The starting design is a 63-residue minibinder that lays its first helix across an AAA family ATPase from Alphaproteobacteria, with the following loop and the start of its second helix extending the interface.

Target sequence: MTELFQRIAIVGCSGGGKSTLARALAARTDLPLIHLDREFWQPGWKDKPPEAWLARHTALINEPRWIIEGSYAATLPERAAAADLIVFVDLPRWQCLWRILRRTLTTYGRVRDDMAPGCPERFNIAFLRYIWNFRAQNNPRIERAITCHEAVRLNTRQSVDVWLESIEP

Starting binder: MSKNFSEKDAELAIMYADDGIPGSYSSIRKILKKNDVSKEEFKEEFYRRVPEKKKTNGFHFEN

The two are predicted to dock like this:
């Protein structure tokens, strides 16, 4: 990792491996790691009030060094403008859906490391539909961010691993 | 726009509806109730501000 990349945004569909990549990248770069899901959700799967969310998001992106993992496309323009690099994890939607289903079955009732306290894994049809439609709903904005800013697109698990191995500690 | 839908509240509600994350509706409901805005009025305003999501049927708010 060069010193030019001090603020890295990781985006893409849920189930695509963003959190795993983010943790590995943080270990290699010693950059602080922020999972947006931990900032957005409150106990009981309650969303943060919008003004508080915007204030928190603004505070996070203004720090000098970070890895921020999460899509939250409505706030992506500001995050992309603050970032030195955007990493777009763009796995096929069937792969994302399968990974989510497997995760839900294996971690049911537990809170994931990258999720807010009090938000246990659960079966959720609406979330599966959200995953299925993620690319259609969000990729245009992600693609625009990639075009306008320094970015890398990773569309296979192998490409993620190869890219990550290219990052010098 | 509804006569009572303040620009700030509209921007906040649209931001959450634009992300479309399932289960993130409590804040949207509160804003719509505060401003006396119906789901139908909100859907029209959403597509006015985020027209690219009309083609993809991107409005997924449950009142």
């Amino acid at each position: 990792m060069t010193e030019l990349f001090q603020r890295i945004a990781i985006v893409g569909c849920s189930g695509g491996g963003k959190s795993t990549l983010a943790r590995a990248l943080a270990a290699r770069t010693d950059l602080p790691l922020i999972h947006l899901d931990r900032e957005f959700w409150q106990p009981g799967w309650k969303d943060k009030p919008p003004e508080a969310w915007l204030a928190r998001h603004t505070a996070l992106i203004n720090e000098p060094r970070w890895i921020i993992e999460g899509s939250y496309a409505a706030t992506l323009p500001e995050r992309a403008a603050a970032a030195d690099l955007i990493v777009f994890v763009d796995l096929p939607r069937w792969q994302c859906l399968w990974r989510i289903l497997r995760r839900t079955l294996t971690t049911y009732g537990r809170v994931r490391d990258d999720m807010a306290p009090g938000c246990p894994e659960r079966f959720n049809i609406a979330f599966l539909r959200y995953i299925w439609n993620f690319r259609a709903q969000n990729n245009p904005r992600i693609e625009r961010a990639i075009t306008c800013h320094e970015a890398v697109r990773l569309n296979t698990r192998q490409s993620v691993d190869v890219w990550l191995e290219s990052i010098e500690p | 726009m509804s006569k009572n839908f303040s620009e700030k509240d509209a921007e906040l509600a649209i931001m959450y509806a634009d992300d479309g994350i399932p289960g993130s509706y409590s804040s949207i409901r509160k804003i719509l109730k505060k401003n006396d805005v119906s789901k139908e009025e909100f859907k029209e305003e959403f597509y006015r501000r985020v027209p690219e999501k009309k083609k993809t049927n991107g409005f997924h708010f449950e009142n």

On binder helix 1, K8 pairs with target E51, while L12, M15 and Y16 gather around target P50. Binder D18 and D19 sit against target A74, and loop residues I21 and P22 reach a largely aromatic target surface that includes W41, Y72, F127 and Y130. Binder S24, S26 and S27 surround target D47, and a later binder loop meets target Q137 and R141.

All structures here are computed, and every verdict rests on a predicted interface score rather than a measured affinity. Each step mutates the best design so far, called the reference, and is compared with it.

Step 1 is Y16A+E52R, which ranks far lower. Binder Y16 normally lies against target F40, D47, P50 and W53 and hydrogen bonds to the K48 backbone, while binder E52 forms a salt bridge with target R141. The mutant cannot be placed reliably. Losing the ring and reversing the charge could both hurt, and this step does not separate them.

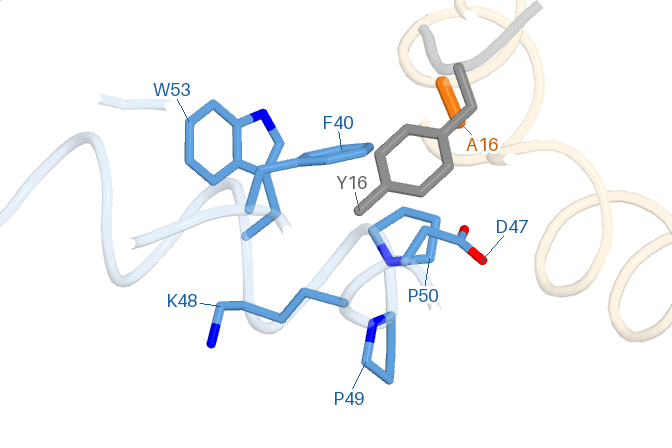
Y16A beside target F40, D47, P50 and W53, with the old side chain gray, the new one orange and target residues blue. Here and below, any dashes link polar atoms that lie close in one sampled model; a bond that most other predictions lack is treated as absent in the text.

Step 2, D19G+E52I, is far inferior by the score. Binder D19 had touched target Y72 and A74 and hydrogen bonded to the backbone of A73 and A74. Glycine removes that side chain and may loosen the helix, while isoleucine cannot pair with target R141. Again no trustworthy pose emerges, so these explanations are only inferences.

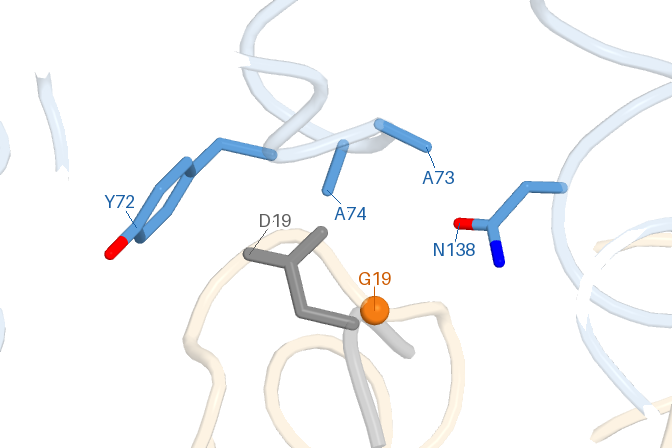
D19G near target Y72, A73 and A74.

In step 3, D19S alone, predicted affinity falls. Serine still touches target Y72 but gives up A74 and the backbone hydrogen bonds, probably because it is too short. Binder M15, D18 and S24 also lose contact with target W53, A74 and F40, respectively.

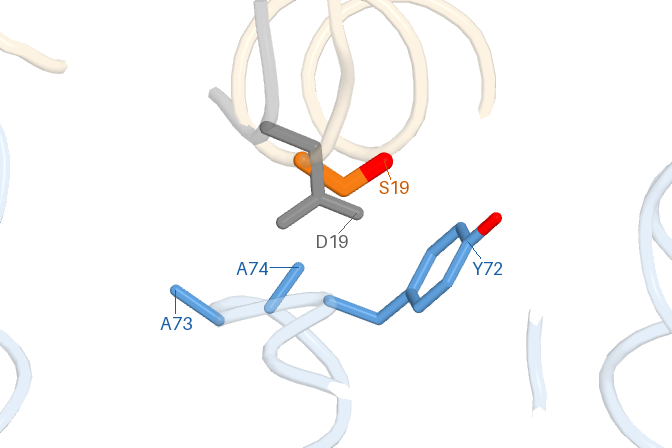
D19S alongside target Y72, A73 and A74.

Step 4 tries P22W, and the design ranks lower. Tryptophan keeps the loop proline's contacts with target A126, F127 and Y130 and adds W45. New hydrogen bonds appear nearby, but binder M15, D18 and I21 come away from target W53, A74 and Y130, respectively. The bulky ring may gain its extra surface at the expense of its neighbours' fit.

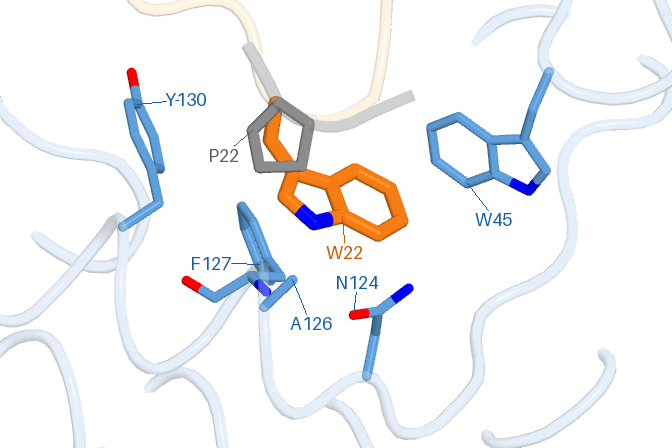
P22W among target W45, A126, F127 and Y130.

Step 5, S26A, leaves the score essentially unchanged. This serine on binder helix 2 hydrogen bonds to target D47, and alanine reaches the same partner through its backbone, so the hydroxyl looks dispensable. The starting design remains the reference.

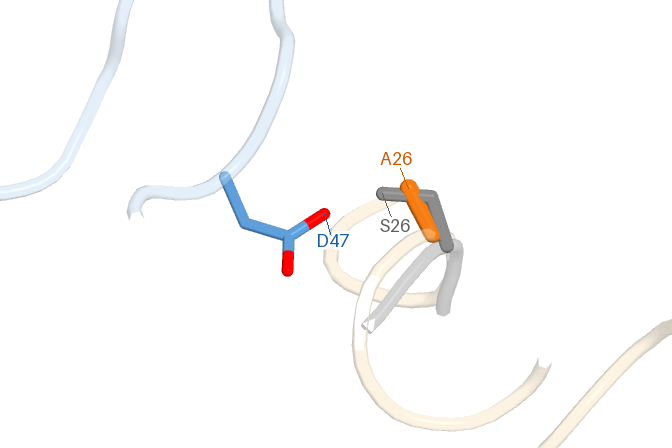
S26A next to target D47.

With M15E in step 6, predicted affinity falls sharply. Methionine spans target P50, W53, L54 and A74, whereas glutamate touches only A74. The salt bridge from binder E52 to target R141 is among the other losses. A carboxylate is costly to take out of water, and this mostly nonpolar patch probably offers little in return.

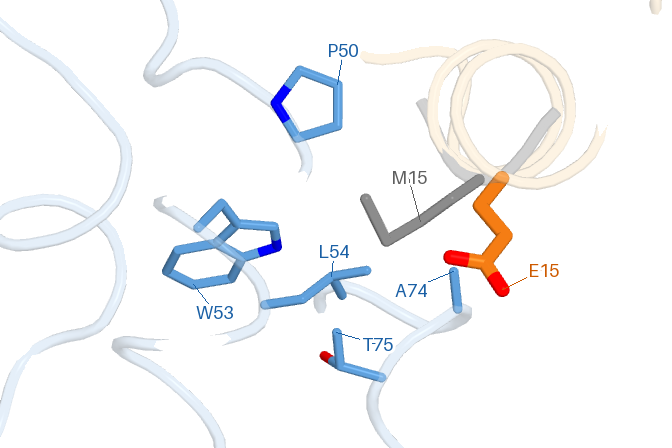
M15E facing target P50, W53, L54 and A74.

Step 7 combines K53Y+N57F in the binder's later loop and ranks far lower. The tyrosine hydrogen bonds to target Q137, which the lysine had rested against, and the phenylalanine meets target N133, whereas the asparagine only grazed Q137. However, binder T56 loses its backbone hydrogen bond to target Q137, and binder E52 loses its salt bridge. Either aromatic residue could be displacing the loop.

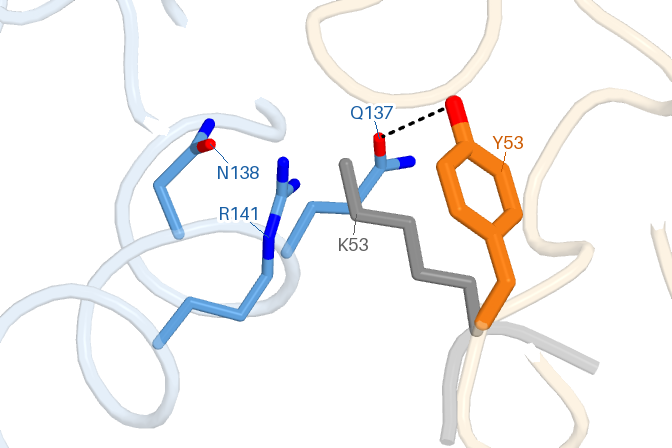
K53Y near target Q137, N138 and R141.

Step 8, K8R, is superior by the score and becomes the new reference. Arginine retains the salt bridge to target E51, though not the lysine's packing against it. Binder S24 now reaches target W41 and the binder S26 backbone bonds to target D47, while binder D18 and I21 lose some packing. The guanidinium group may pair with the glutamate in a way that seats the binder better, but these mixed changes do not settle the cause.

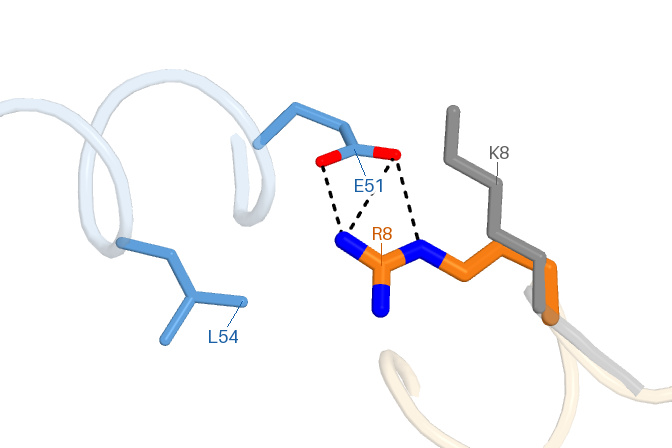
K8R beside target E51 and L54.

Step 9 adds P22V to the K8R design, and predicted affinity drops steeply. Valine touches target A126 but misses the rings of F127 and Y130. Binder S24 also leaves target F40 and W41. Since valine is similar in size and also nonpolar, proline's ring shape and backbone restraint are probably what this loop needs.

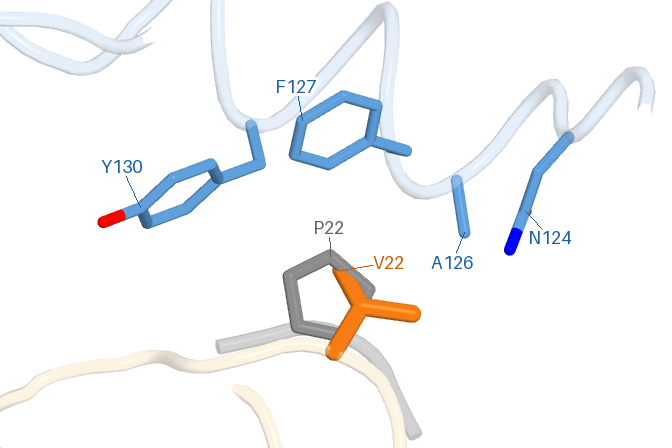
P22V with target A126, F127 and Y130.

Y16E, in step 10, is far inferior by the score. Glutamate still contacts target F40, D47 and P50, but loses W53 and the hydrogen bond to the K48 backbone. It also puts a negative charge close to target D47. Repulsion and the missing aromatic surface plausibly outweigh the contacts gained farther along helix 1.

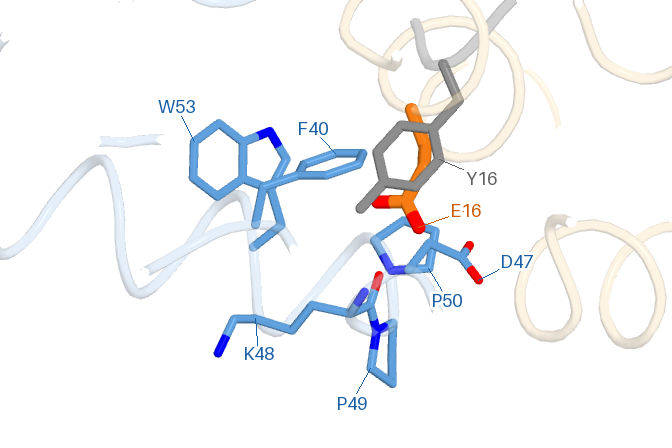
Y16E amid target F40, D47, K48, P50 and W53.

Step 11 is M15S, which ranks lower. In this reference methionine covers target P50, W53 and L54, while serine only brushes A74. The rest of the interface holds, which points to lost hydrophobic contact as the cause. The penalty is milder than the earlier one for glutamate, perhaps because serine brings no charge.

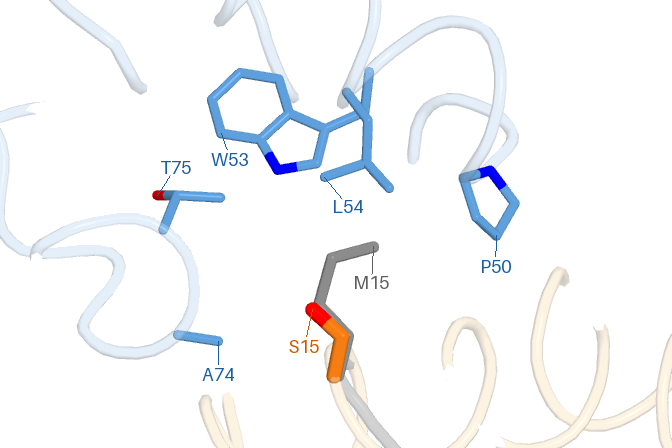
M15S opposite target P50, W53, L54 and A74.

In step 12, D19Y+N57K, predicted affinity rises. Both mutations join K8R in the reference. Tyrosine trades the aspartate's bonds to the target backbone for hydrogen bonds to target W53 and T75, and its ring lies against F40, W53, Y72 and A74. Binder M15 shifts from target P50 to T75, and binder D18 and I21 recover their earlier packing. Binder position 57 only skims target Q137 before and after. The tyrosine's fit among aromatic residues is thus the likelier explanation, although neither mutation is tested alone.

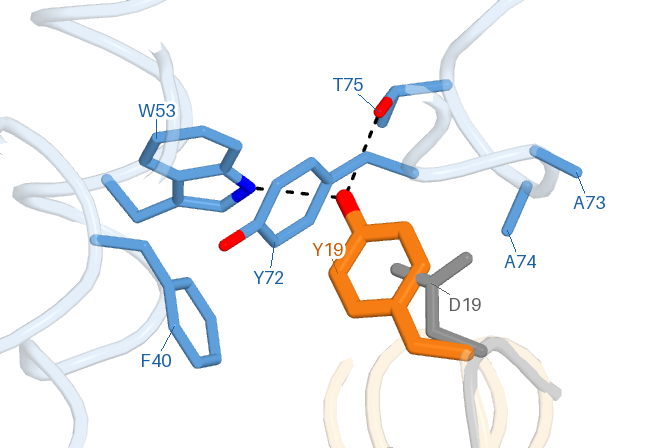
D19Y among target F40, W53, Y72, A74 and T75.

Step 13, S26G, ranks level with the reference and is not kept. The backbone hydrogen bond to target D47 survives without a side chain, although the one from neighbouring binder Y25 disappears. As with alanine, the main chain seems to do the work here.

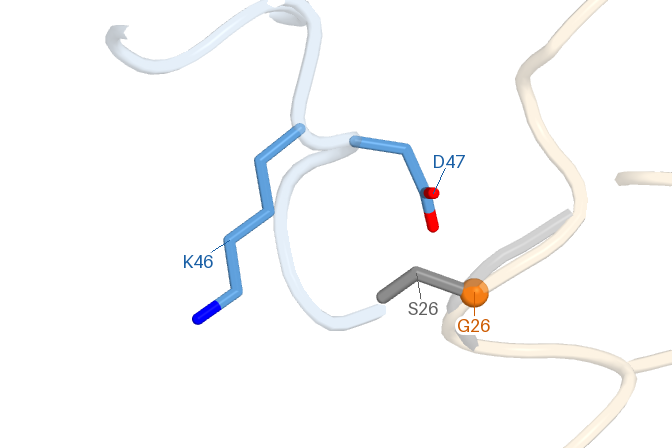
S26G beside target K46 and D47.

Step 14 tries P22L and lands far lower in the ranking. Like valine, leucine keeps target A126 and loses F127 and Y130, and binder S24 again parts from target W41. Tryptophan kept those aromatic contacts at position 22 and suffered less, which suggests they matter, but none of these replacements matches proline.

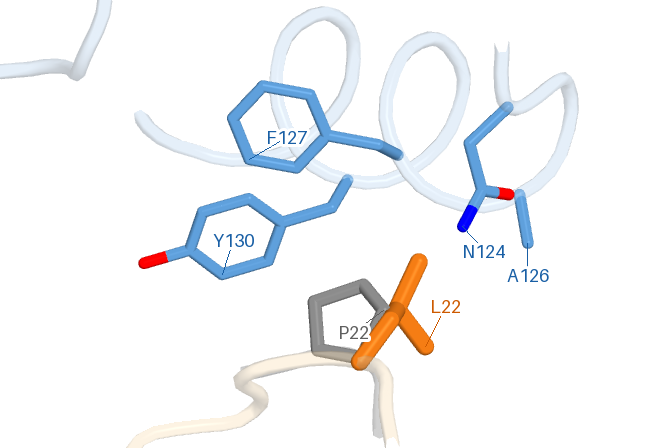
P22L near target A126, F127 and Y130.

Step 15, Y19D+S24M, brings a large fall in predicted affinity. Aspartate restores the original bonds to the target backbone but surrenders the tyrosine's contacts with target F40, W53 and T75. At binder position 24, methionine keeps target F40 and swaps W41 and D47 for Y72, while binder P22 loses target F127. The reversion probably contributes, and the larger methionine may also crowd the loop.

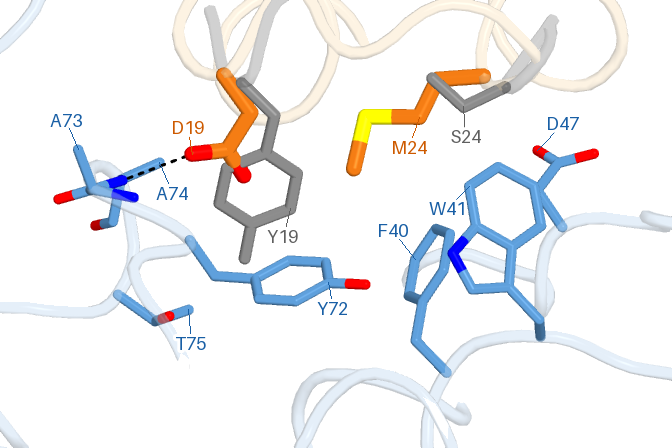
Y19D+S24M with target F40, W41, D47, Y72 and A74.

Y16N, in step 16, is much inferior by the score. Asparagine makes only glancing contact with target F40 and P50, and the packing against D47 and W53 goes, along with the bond to the K48 backbone. Since asparagine is neutral, losing the ring appears costly even without charge repulsion.

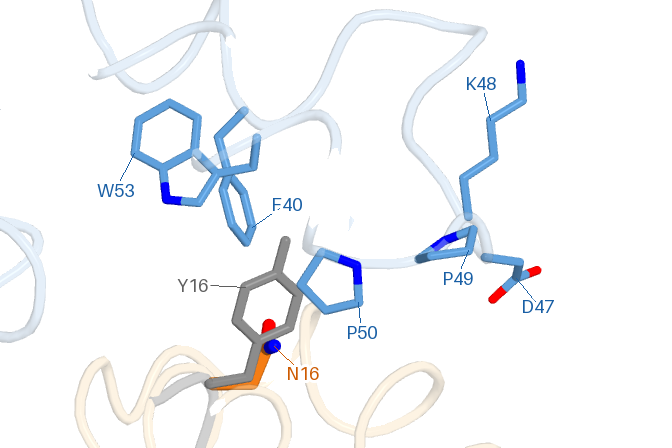
Y16N facing target F40, D47, P50 and W53.

Step 17 pairs M15F+I21M, and the result ranks far lower. In the reference, binder M15 touches target L54 and T75, and binder I21 nestles among target W41, Y72 and Y130. The mutant has no dependable predicted placement, so contacts cannot show which change is responsible. Both replacements are hydrophobic, which suggests that shape matters at one or both sites.

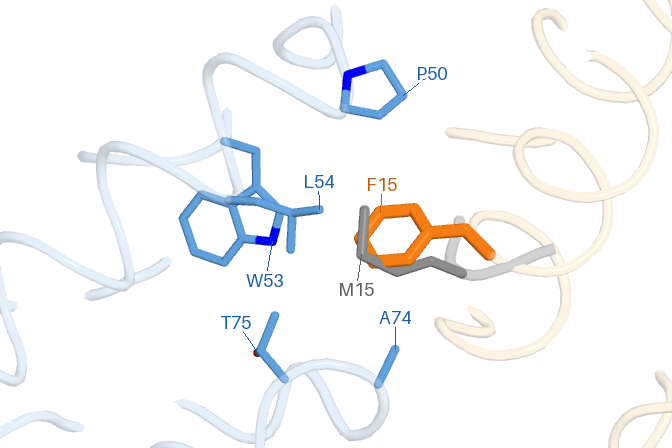
M15F near target P50, W53, L54 and T75.

With R8M in step 18, predicted affinity falls. Methionine is long but uncharged, so the salt bridge to target E51 disappears and no consistent contact replaces it. Binder Y25 also loses its backbone bond to target D47. Taken with the lysine and arginine results, this argues for a positive charge here.

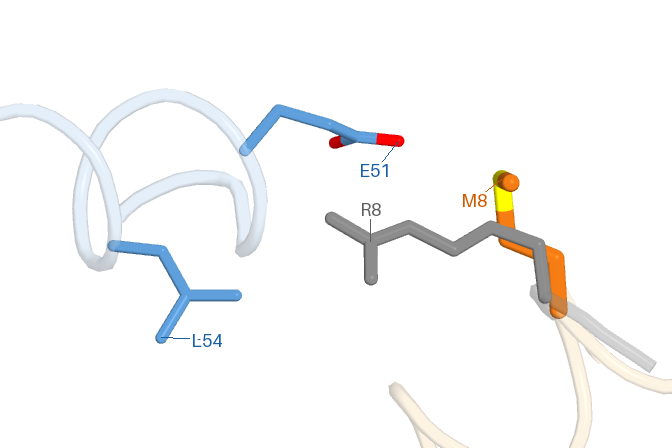
R8M opposite target E51 and L54.

Step 19, Y16F, is inferior by the score. The ring still meets target F40, D47, P50 and W53, but without the hydroxyl it cannot bond to the K48 backbone. Binder S24 moves off target F40 and W41 and makes new contacts with W45, K46 and D47. The loss is smaller than with glutamate or asparagine, suggesting that the ring supplies much of the benefit and the hydroxyl adds to it.

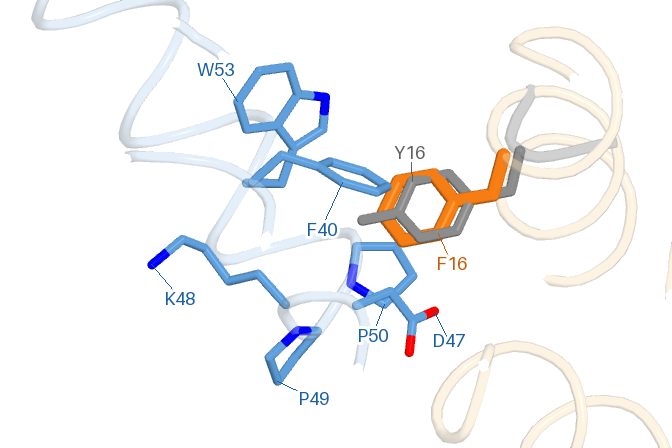
Y16F beside target F40, D47, K48, P50 and W53.

The best design overall is K8R+D19Y+N57K, from step 12. It ranks far higher than the start, and its interface is predicted with confidence.

Final binder: MSKNFSERDAELAIMYADYGIPGSYSSIRKILKKNDVSKEEFKEEFYRRVPEKKKTKGFHFEN

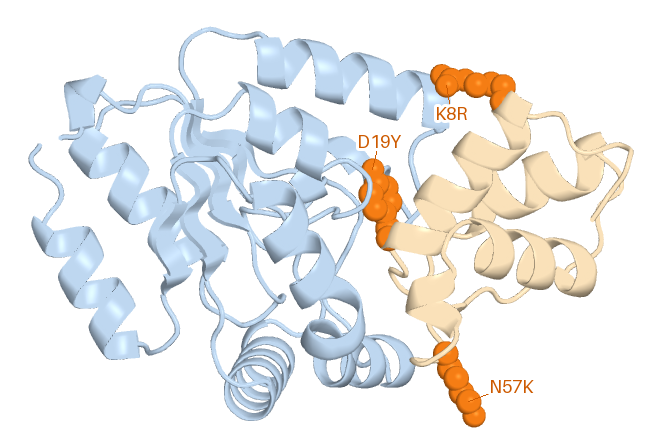
The final complex, with the target pale blue, the binder pale orange and the side chains of binder R8, Y19 and K57 as orange spheres.

Against this target, the predictions favor a helix presenting tyrosines at binder positions 16 and 19. Both lie against target F40 and W53, and both add hydrogen bonds, the first to the target K48 backbone and the second to target W53 and T75. The evidence is firmer for Y16, since Y19 arrives together with K57. Around them, the preferred binder residues are arginine at 8 to pair with target E51, a flexible nonpolar methionine at 15 beside target L54, and proline at 22 against target F127 and Y130.

Binder I21, the small S24 and the later loop near target Q137 are sensible to preserve, although they are probed only in double mutants. Binder position 26 tolerates alanine or glycine, apparently because its backbone supplies the bond to target D47. The predictions disfavor acidic or small polar residues at 15 and 16, a shortened side chain at 19, loss of the charge at 8, and replacement of the proline at 22, even by a larger residue that touches more of the target.